# Reading the interface between a minibinder and a YecA family protein

The target, a YecA family protein from Croceibacterium xixiisoli, possibly a single domain of it: MRIESDDSADLDFVLSALMTGAISLGEMRLWCDHAIAVLDDPPEWLLELADFDGPAAEAYTVVGFAPHGYNGSKAALAGIAVERGRVIDETFQSREAALEALRRHPDVAARFWTAFPFA

The starting binder, a minibinder of 63 residues: MTRKERRKLRELKKLYNGLVGYLRYLYSPLVIEGEFNPEAIIQAAVDAVEKAIVEAKRIIEAP

Predicted starting complex, target first:
């Protein structure tokens, strides 16, 4: 699981999914619970993130470093949000554009359901 | 540095690192294939910075 400040691709994907609307806060917290259960020494920020109940953008403050390593389409994650019947922020992109991005990036869907099989 | 000052510095550091994380999310290293509206990205970044300034003032001014 890649959640370290110098190797954080899994965390970057999770927070990108939260910010685009592809997952809820509750689903992020479920992901955190799973990560805590499988890690030998869960970092304190992960324990805090598992209880986080605020605006999604503030999750980055709880983490306390800048995640990196997910370089895939964020628009495709918004497309997943649309397919799941969730609300997206259309000031960034239309629902139609998000769904089109998802069609162009089927690898994002595969990664999403691997990360969030409970979703 | 007092215990109180150390706590405020730690909170300010977390705030700064969180802001950088969110701003990096907004400016993905991949071109989002033109799907994200640049004006919306800029406005979200401005809003995030303004909120961070307000929160920093609250941390500094806390008793």
């Amino acid at each position: 699981m890649r959640i370290e400040s110098d190797d954080s691709a899994d965390l970057d994907f999770v927070l990108s999914a939260l910010m685009t609307g592809a997952i809820s806060l509750g689903e992020m917290r479920l992901w955190c619970d799973h990560a805590i259960a499988v890690l030998d020494d869960p970092p304190e920020w992960l324990l805090e993130l598992a209880d986080f109940d605020g605006p999604a953008a503030e999750a980055y403050t709880v983490v306390g470093f800048a995640p990196h390593g997910y370089n895939g389409s964020k628009a495709a994650l918004a497309g997943i949000a649309v397919e799941r019947g969730r609300v997206i922020d259309e000031t960034f992109q239309s629902r139609e554009a998000a769904l089109e991005a998802l069609r162009r990036h089927p690898d994002v869907a595969a990664r999403f359901w691997t990360a969030f099989p409970f979703a | 540095m007092t215990r109180k000052e150390r706590r405020k510095l730690r909170e300010l550091k977390k705030l700064y690192n969180g802001l950088v994380g969110y701003l990096r999310y907004l400016y993905s290293p991949l071109v989002i294939e033109g799907e994200f509206n640049p004006e919306a990205i800029i406005q979200a970044a401005v809003d995030a910075v303004e909120k961070a300034i307000v929160e920093a003032k609250r941390i500094i001014e806390a008793p």

The binder meets the site with two helices and their connecting loop. Its first helix lies against the target's Met19, Tyr60, Gly64 and Lys74, its loop reaches the target's Ala75, Gln93 and Arg104, and all three segments touch the target's Phe92. Nothing here is measured: every structure and outcome is a computed prediction.

## Trial 1: Binder positions 24 and 25

Should leucine go in place of Arg24 and aspartate in place of Tyr25, recognition of the target is predicted to deteriorate sharply. Beforehand, Arg24 rests on the target's His68, and Tyr25 covers the target's Ser16, Met19, Thr20 and Lys74. The variant has no reliable placement. A short, charged aspartate probably substitutes poorly for a broad ring, although either swap could be responsible. The starting binder remains the working design.

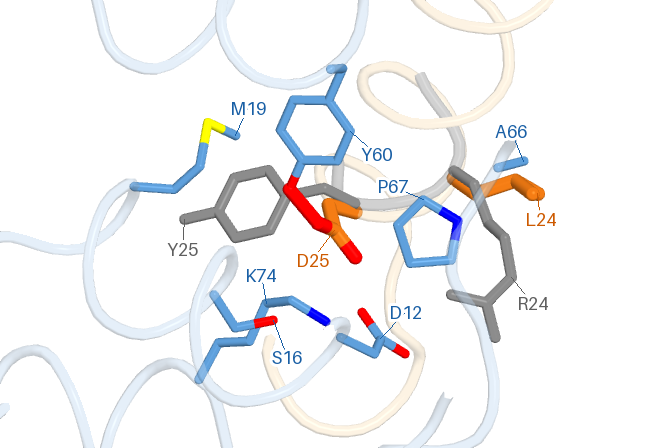
Leucine in place of Arg24 and aspartate in place of Tyr25 near the target's Ser16, Met19, Ala66 and Lys74, with old side chains gray, new ones orange and target residues blue. Each close-up shows one of several predicted models, with close polar atoms joined by dashes; only those that persist from model to model count as bonds in the text.

## Trial 2: Binder positions 15 and 28

The variant with glutamine in place of Leu15 and tryptophan in place of Ser28 is predicted to be much less able to bind. Position 15 only grazes the target's Thr61 either way. Ser28 hydrogen-bonds to the target's Lys74, whereas the bulky tryptophan leans on the target's Asn71. Losing that bond may matter, but so may making position 15 polar. Both swaps are dropped.

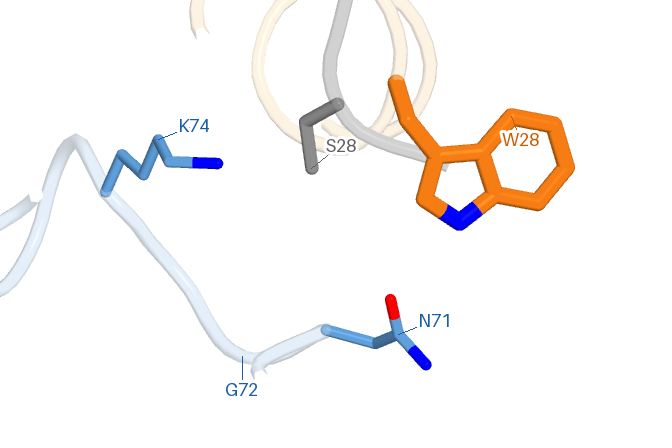
Tryptophan in place of Ser28, beside the target's Asn71, Gly72 and Lys74.

## Trial 3: Binder position 37

With aspartate in place of Asn37, the modelled grip on the target loosens. The backbone-to-backbone hydrogen bond with the target's Phe92 survives, but the packing against that residue disappears. The two side chains are nearly the same shape, which suggests that a negative charge is unwelcome beside this nonpolar ring. Asn37 stays.

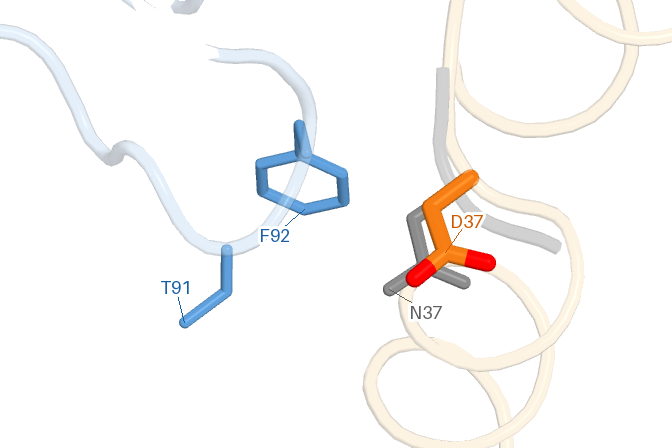
Aspartate in place of Asn37, beside the target's Thr91 and Phe92.

## Trial 4: Binder positions 15 and 35

Glutamate in place of Leu15, with lysine in place of Glu35, brings a large loss in predicted affinity. Originally Leu15 brushes the target's Thr61 and Glu35 lies against the target's Ala75; the variant cannot be positioned with confidence. Lysine might be repelled by the target's nearby Arg104, and a charge at position 15 might unsettle the binder's fold. Neither swap is kept.

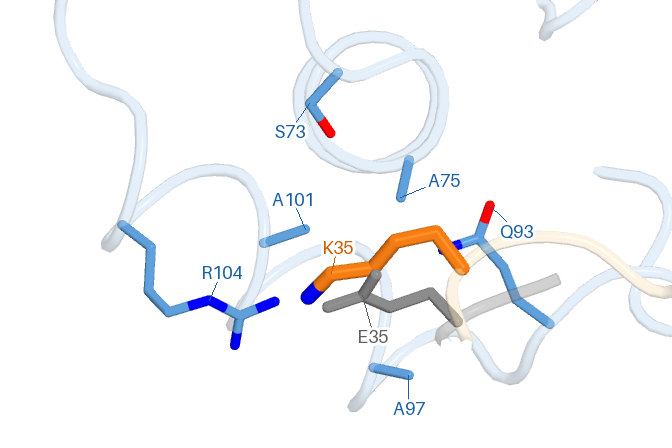
Lysine in place of Glu35, with the variant overlaid on the earlier design's pose, near the target's Ala75, Gln93 and Arg104.

## Trial 5: Binder position 32

Should glutamate go in place of Ile32, recognition of the target is expected to improve. The isoleucine, in the loop, has no lasting partner. Glutamate forms a salt bridge with the target's Arg104 and a hydrogen bond with the target's His105, while the binder's Val31 settles against the target's Gly72 and Ser73. An acid seems well matched to this basic, polar edge of the site. The variant becomes the working design.

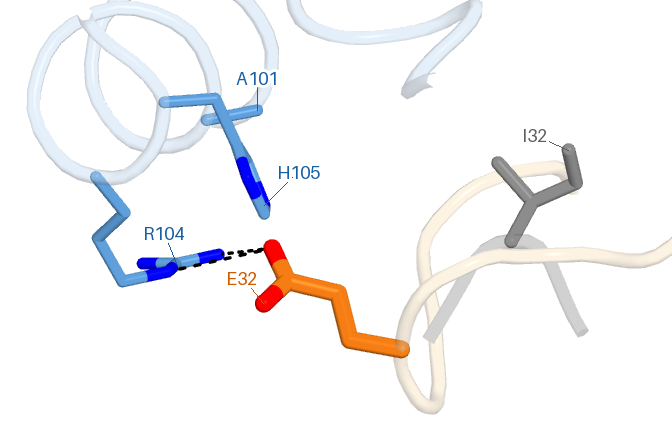
Glutamate in place of Ile32, with the earlier binder overlaid on the new pose, near the target's Ala101, Arg104 and His105.

## Trial 6: Binder positions 13 and 25

Glutamate in place of Lys13 and phenylalanine in place of Tyr25 are predicted to leave the binder less able to bind. Position 13 has no stable target contact in either form, and phenylalanine covers the same patch as tyrosine. The binder's Ser28 does lose its hydrogen bond to the target's Lys74. That loss or the charge reversal could contribute, but the contacts do not single out either swap. The pair is discarded.

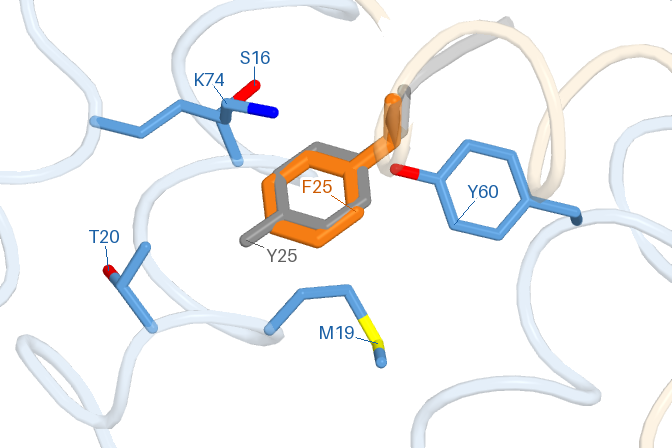
Phenylalanine in place of Tyr25, among the target's Ser16, Met19, Thr20 and Lys74.

## Trial 7: Binder positions 22 and 31

With histidine in place of Tyr22 and isoleucine in place of Val31, the computed grip neither tightens nor loosens appreciably. The smaller ring keeps the target's Ala57 and Tyr60 but no longer reaches the target's Met19. Isoleucine gives up valine's contacts with the target's Gly72 and Ser73. A new salt bridge from the binder's Arg24 to the target's Asp12 may offset these losses. The working design is unchanged.

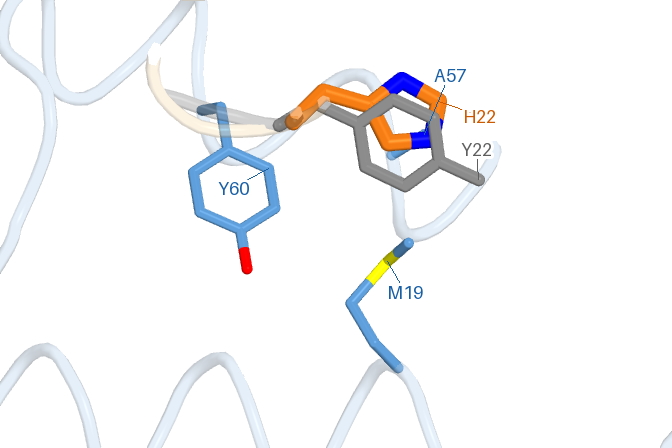
Histidine in place of Tyr22, beside the target's Met19, Ala57 and Tyr60.

## Trial 8: Binder positions 25 and 29

Phenylalanine in place of Tyr25, with leucine in place of Pro29, yields a gain in predicted affinity. The ring keeps its packing partners, though the backbone hydrogen bond from position 25 to the target's Lys74 goes. Proline has no consistent contact, whereas leucine touches both the target's Lys74 and Phe92. The binder's Glu32 also gains hydrogen bonds to the target's Ser73 and Lys74 backbone.

Leucine plausibly fills a nonpolar gap between the lysine's hydrocarbon stem and the ring of the target's Phe92, and it suits a helix better than proline. It is never tested alone, however, so the credit belongs to the pair. Both swaps enter the working design.

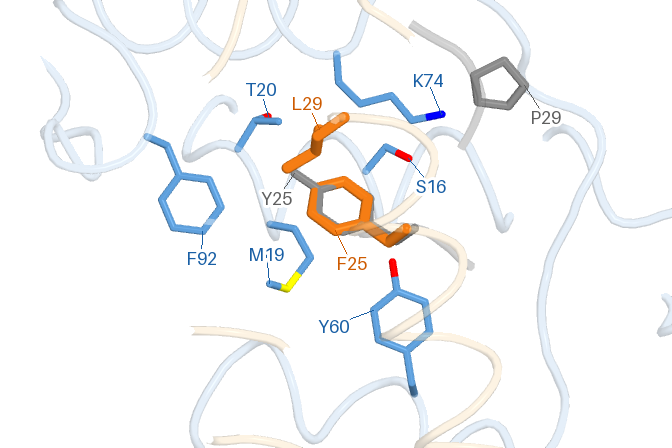
Phenylalanine in place of Tyr25 and leucine in place of Pro29, near the target's Met19, Thr20, Lys74 and Phe92.

## Trial 9: Binder positions 24 and 40

Should tryptophan go in place of Arg24 and leucine in place of Ala40, predicted recognition deteriorates. Arg24 now rests on the target's Ala66, which tryptophan scarcely reaches. Leucine, like alanine, contacts the target's Thr91 and Phe92, but the binder's Leu26 and Asn37 stop packing on that ring, and Asn37 loses a hydrogen bond to the target's Thr91 backbone. Leucine may crowd its neighbours, though tryptophan could share the blame. Neither is retained.

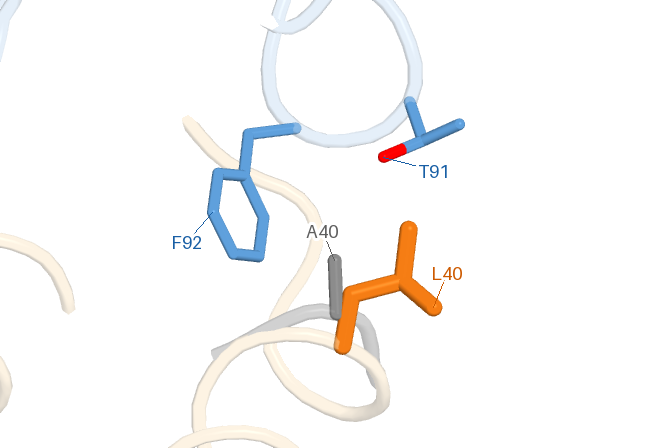
Leucine in place of Ala40, beside the target's Thr91 and Phe92.

## Trial 10: Binder position 36

Tyrosine in place of Phe36 is expected to leave the binder less able to bind. Phenylalanine nestles among the target's Lys74, Ala75, Phe92 and Gln93. Tyrosine adds hydrogen bonds to the target's Ala75 backbone and Gln93, but both it and the binder's Glu32 lose their packing on the target's Lys74. A hydroxyl must shed water to enter a pocket, and here the new bonds apparently do not repay that cost and the altered fit. Phe36 stays.

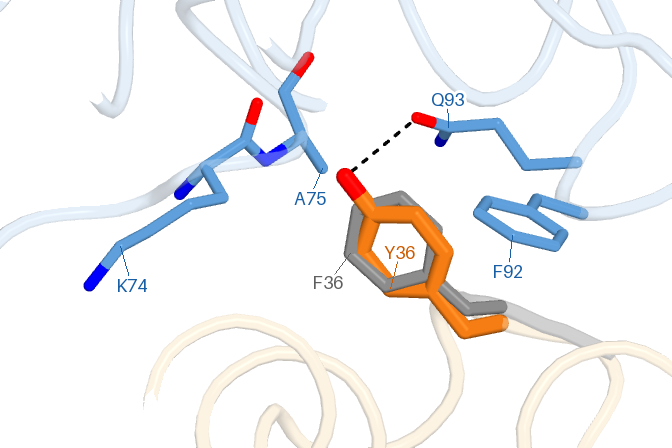
Tyrosine in place of Phe36, among the target's Lys74, Ala75, Phe92 and Gln93.

## Trial 11: Binder position 36

With serine in place of Phe36, the predicted grip loosens. Serine only skims the target's Phe92 and Gln93, leaving the ring's space largely empty. The binder's neighbouring Glu35 also loses its contact with the target's Ala75 and its salt bridge to the target's Arg104. The phenyl ring therefore seems both to fill the pocket and to position the loop. The swap is set aside.

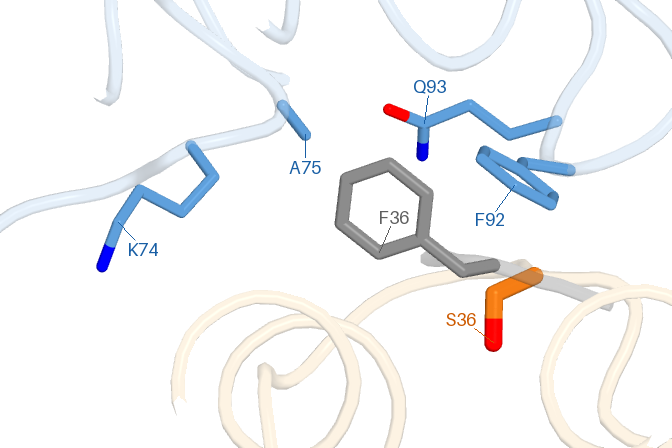
Serine in place of Phe36, among the target's Lys74, Ala75, Phe92 and Gln93.

## Trial 12: Binder positions 41 and 53

Valine in place of Ile41, with proline in place of Ile53, gives a gain in computed affinity. Valine sits against the target's Phe92 just as isoleucine does, and position 53 has no persistent target contact before or after. The contacts do not explain this result. Proline usually disrupts a helix, so it offers no general recipe here. Both swaps join the working design.

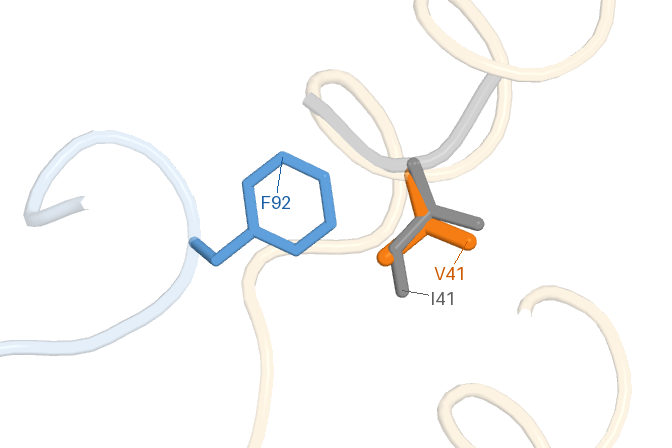
Valine in place of Ile41, beside the target's Phe92.

## Trial 13: Binder positions 14 and 15

Should arginine go in place of Lys14 and phenylalanine in place of Leu15, modelled recognition continues essentially unaltered. Arginine preserves the salt bridge to the target's Glu48 and the hydrogen bond to the target's Val62 backbone, while giving up packing on the target's Thr61 and Gly64. Position 15 still only brushes the target's Thr61. Either long, positive side chain appears adequate at position 14. The working design stands.

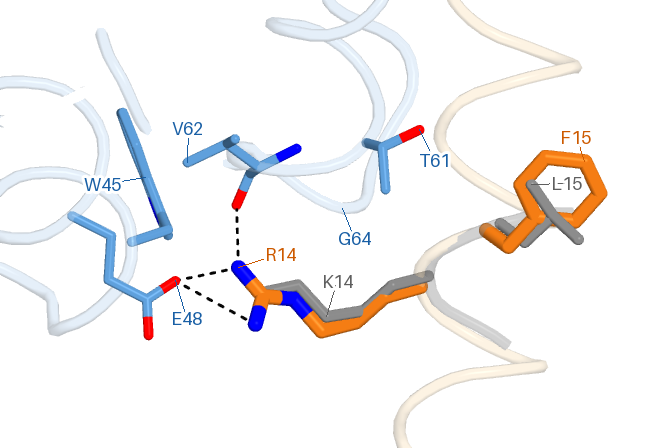
Arginine in place of Lys14 and phenylalanine in place of Leu15, near the target's Glu48, Thr61, Val62 and Gly64.

## Trial 14: Binder positions 29 and 44

Tyrosine in place of both Leu29 and Ala44 is predicted to leave the binder far less able to bind. Tyr29 keeps the target's Lys74 but loses the target's Phe92. Tyr44 presses on that ring, which alanine hardly touches, and hydrogen-bonds to the target's Asp89. Meanwhile the binder's Phe36 comes away from the target's Lys74, Ala75 and Phe92. The added bulk probably displaces it, and both swaps are dropped.

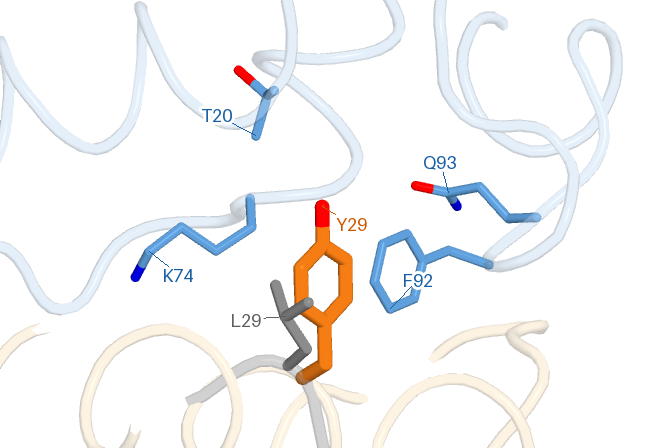
Tyrosine in place of Leu29, near the target's Thr20, Lys74, Phe92 and Gln93.

## Trial 15: Binder positions 15 and 36

With valine in place of both Leu15 and Phe36, the modelled grip loosens. Position 15 remains marginal to the interface. Val36 makes only glancing contact with the target's Phe92, and the binder's Leu29 loses that ring too. Although the swaps are not separated, the result fits the serine trial: the pocket seems to need a side chain with more reach. Neither swap is carried forward.

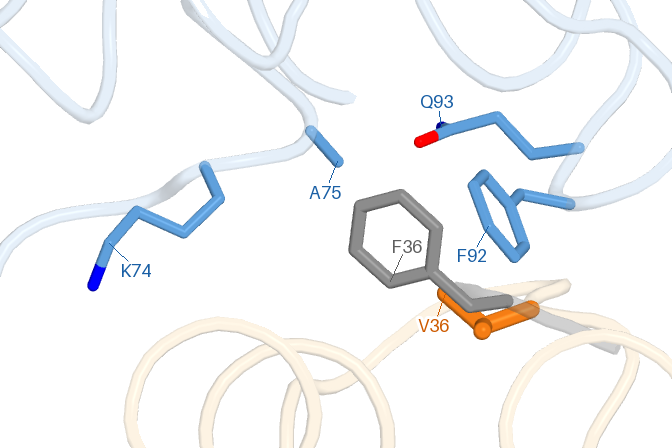
Valine in place of Phe36, among the target's Lys74, Ala75, Phe92 and Gln93.

## Trial 16: Binder positions 40 and 41

Valine in place of Ala40, with isoleucine in place of Val41, makes little difference to predicted affinity. Both positions still contact the target's Phe92, and position 40 keeps the target's Thr91. The binder's Leu26 loses that ring and its Asn37 loses the bond to the target's Thr91 backbone, yet this modest extra bulk seems tolerated. The working design is retained.

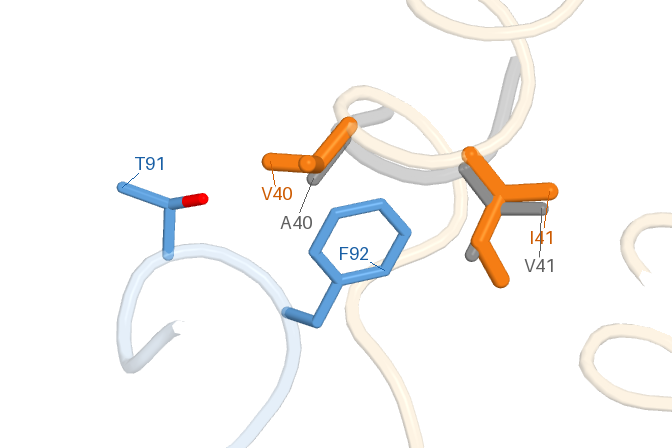
Valine in place of Ala40 and isoleucine in place of Val41, beside the target's Thr91 and Phe92.

## What this target wants from a binder

The best design overall comes from trial 12: MTRKERRKLRELKKLYNGLVGYLRFLYSLLVEEGEFNPEAVIQAAVDAVEKAPVEAKRIIEAP

It carries Phe25, Leu29, Glu32, Val41 and Pro53. Its modelled interface is confident, and it is predicted to bind far better than the starting binder.

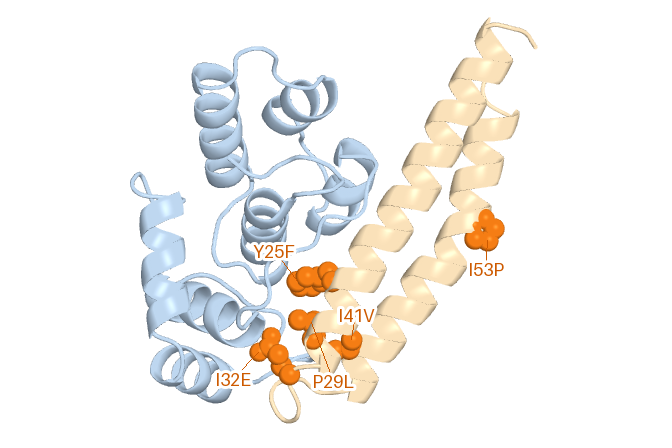
The whole final complex, with the target pale blue, the binder pale orange and the side chains that differ from the start as orange spheres.

The predictions favor a snug, mostly nonpolar cluster around the target's Phe92, built from the binder's Leu26, Leu29, Phe36, Ala40 and Val41, with a neutral Asn37 bonding to the target's backbone. Phenylalanine outperforms every alternative tried at position 36. On the first helix, aromatic rings at binder positions 22 and 25 cover the surface around the target's Met19.

Around this core, the predictions favor matched polar partners. A positive side chain at binder position 14 meets the target's Glu48, and the binder's Ser28 bonds to the target's Lys74. The loop suits acids: in the final complex, the binder's Glu32 bonds to the target's Ser73 and the backbone of its Lys74 and Ala75, while the binder's Glu35 pairs with the target's Arg104.

The clearest things to avoid are a small or hydroxyl-bearing side chain at binder position 36 and an acid at 37. Paired swaps also caution, less conclusively, against bulky replacements at 24, 28, 29, 40 and 44, polar residues at 15, aspartate at 25 and lysine at 35.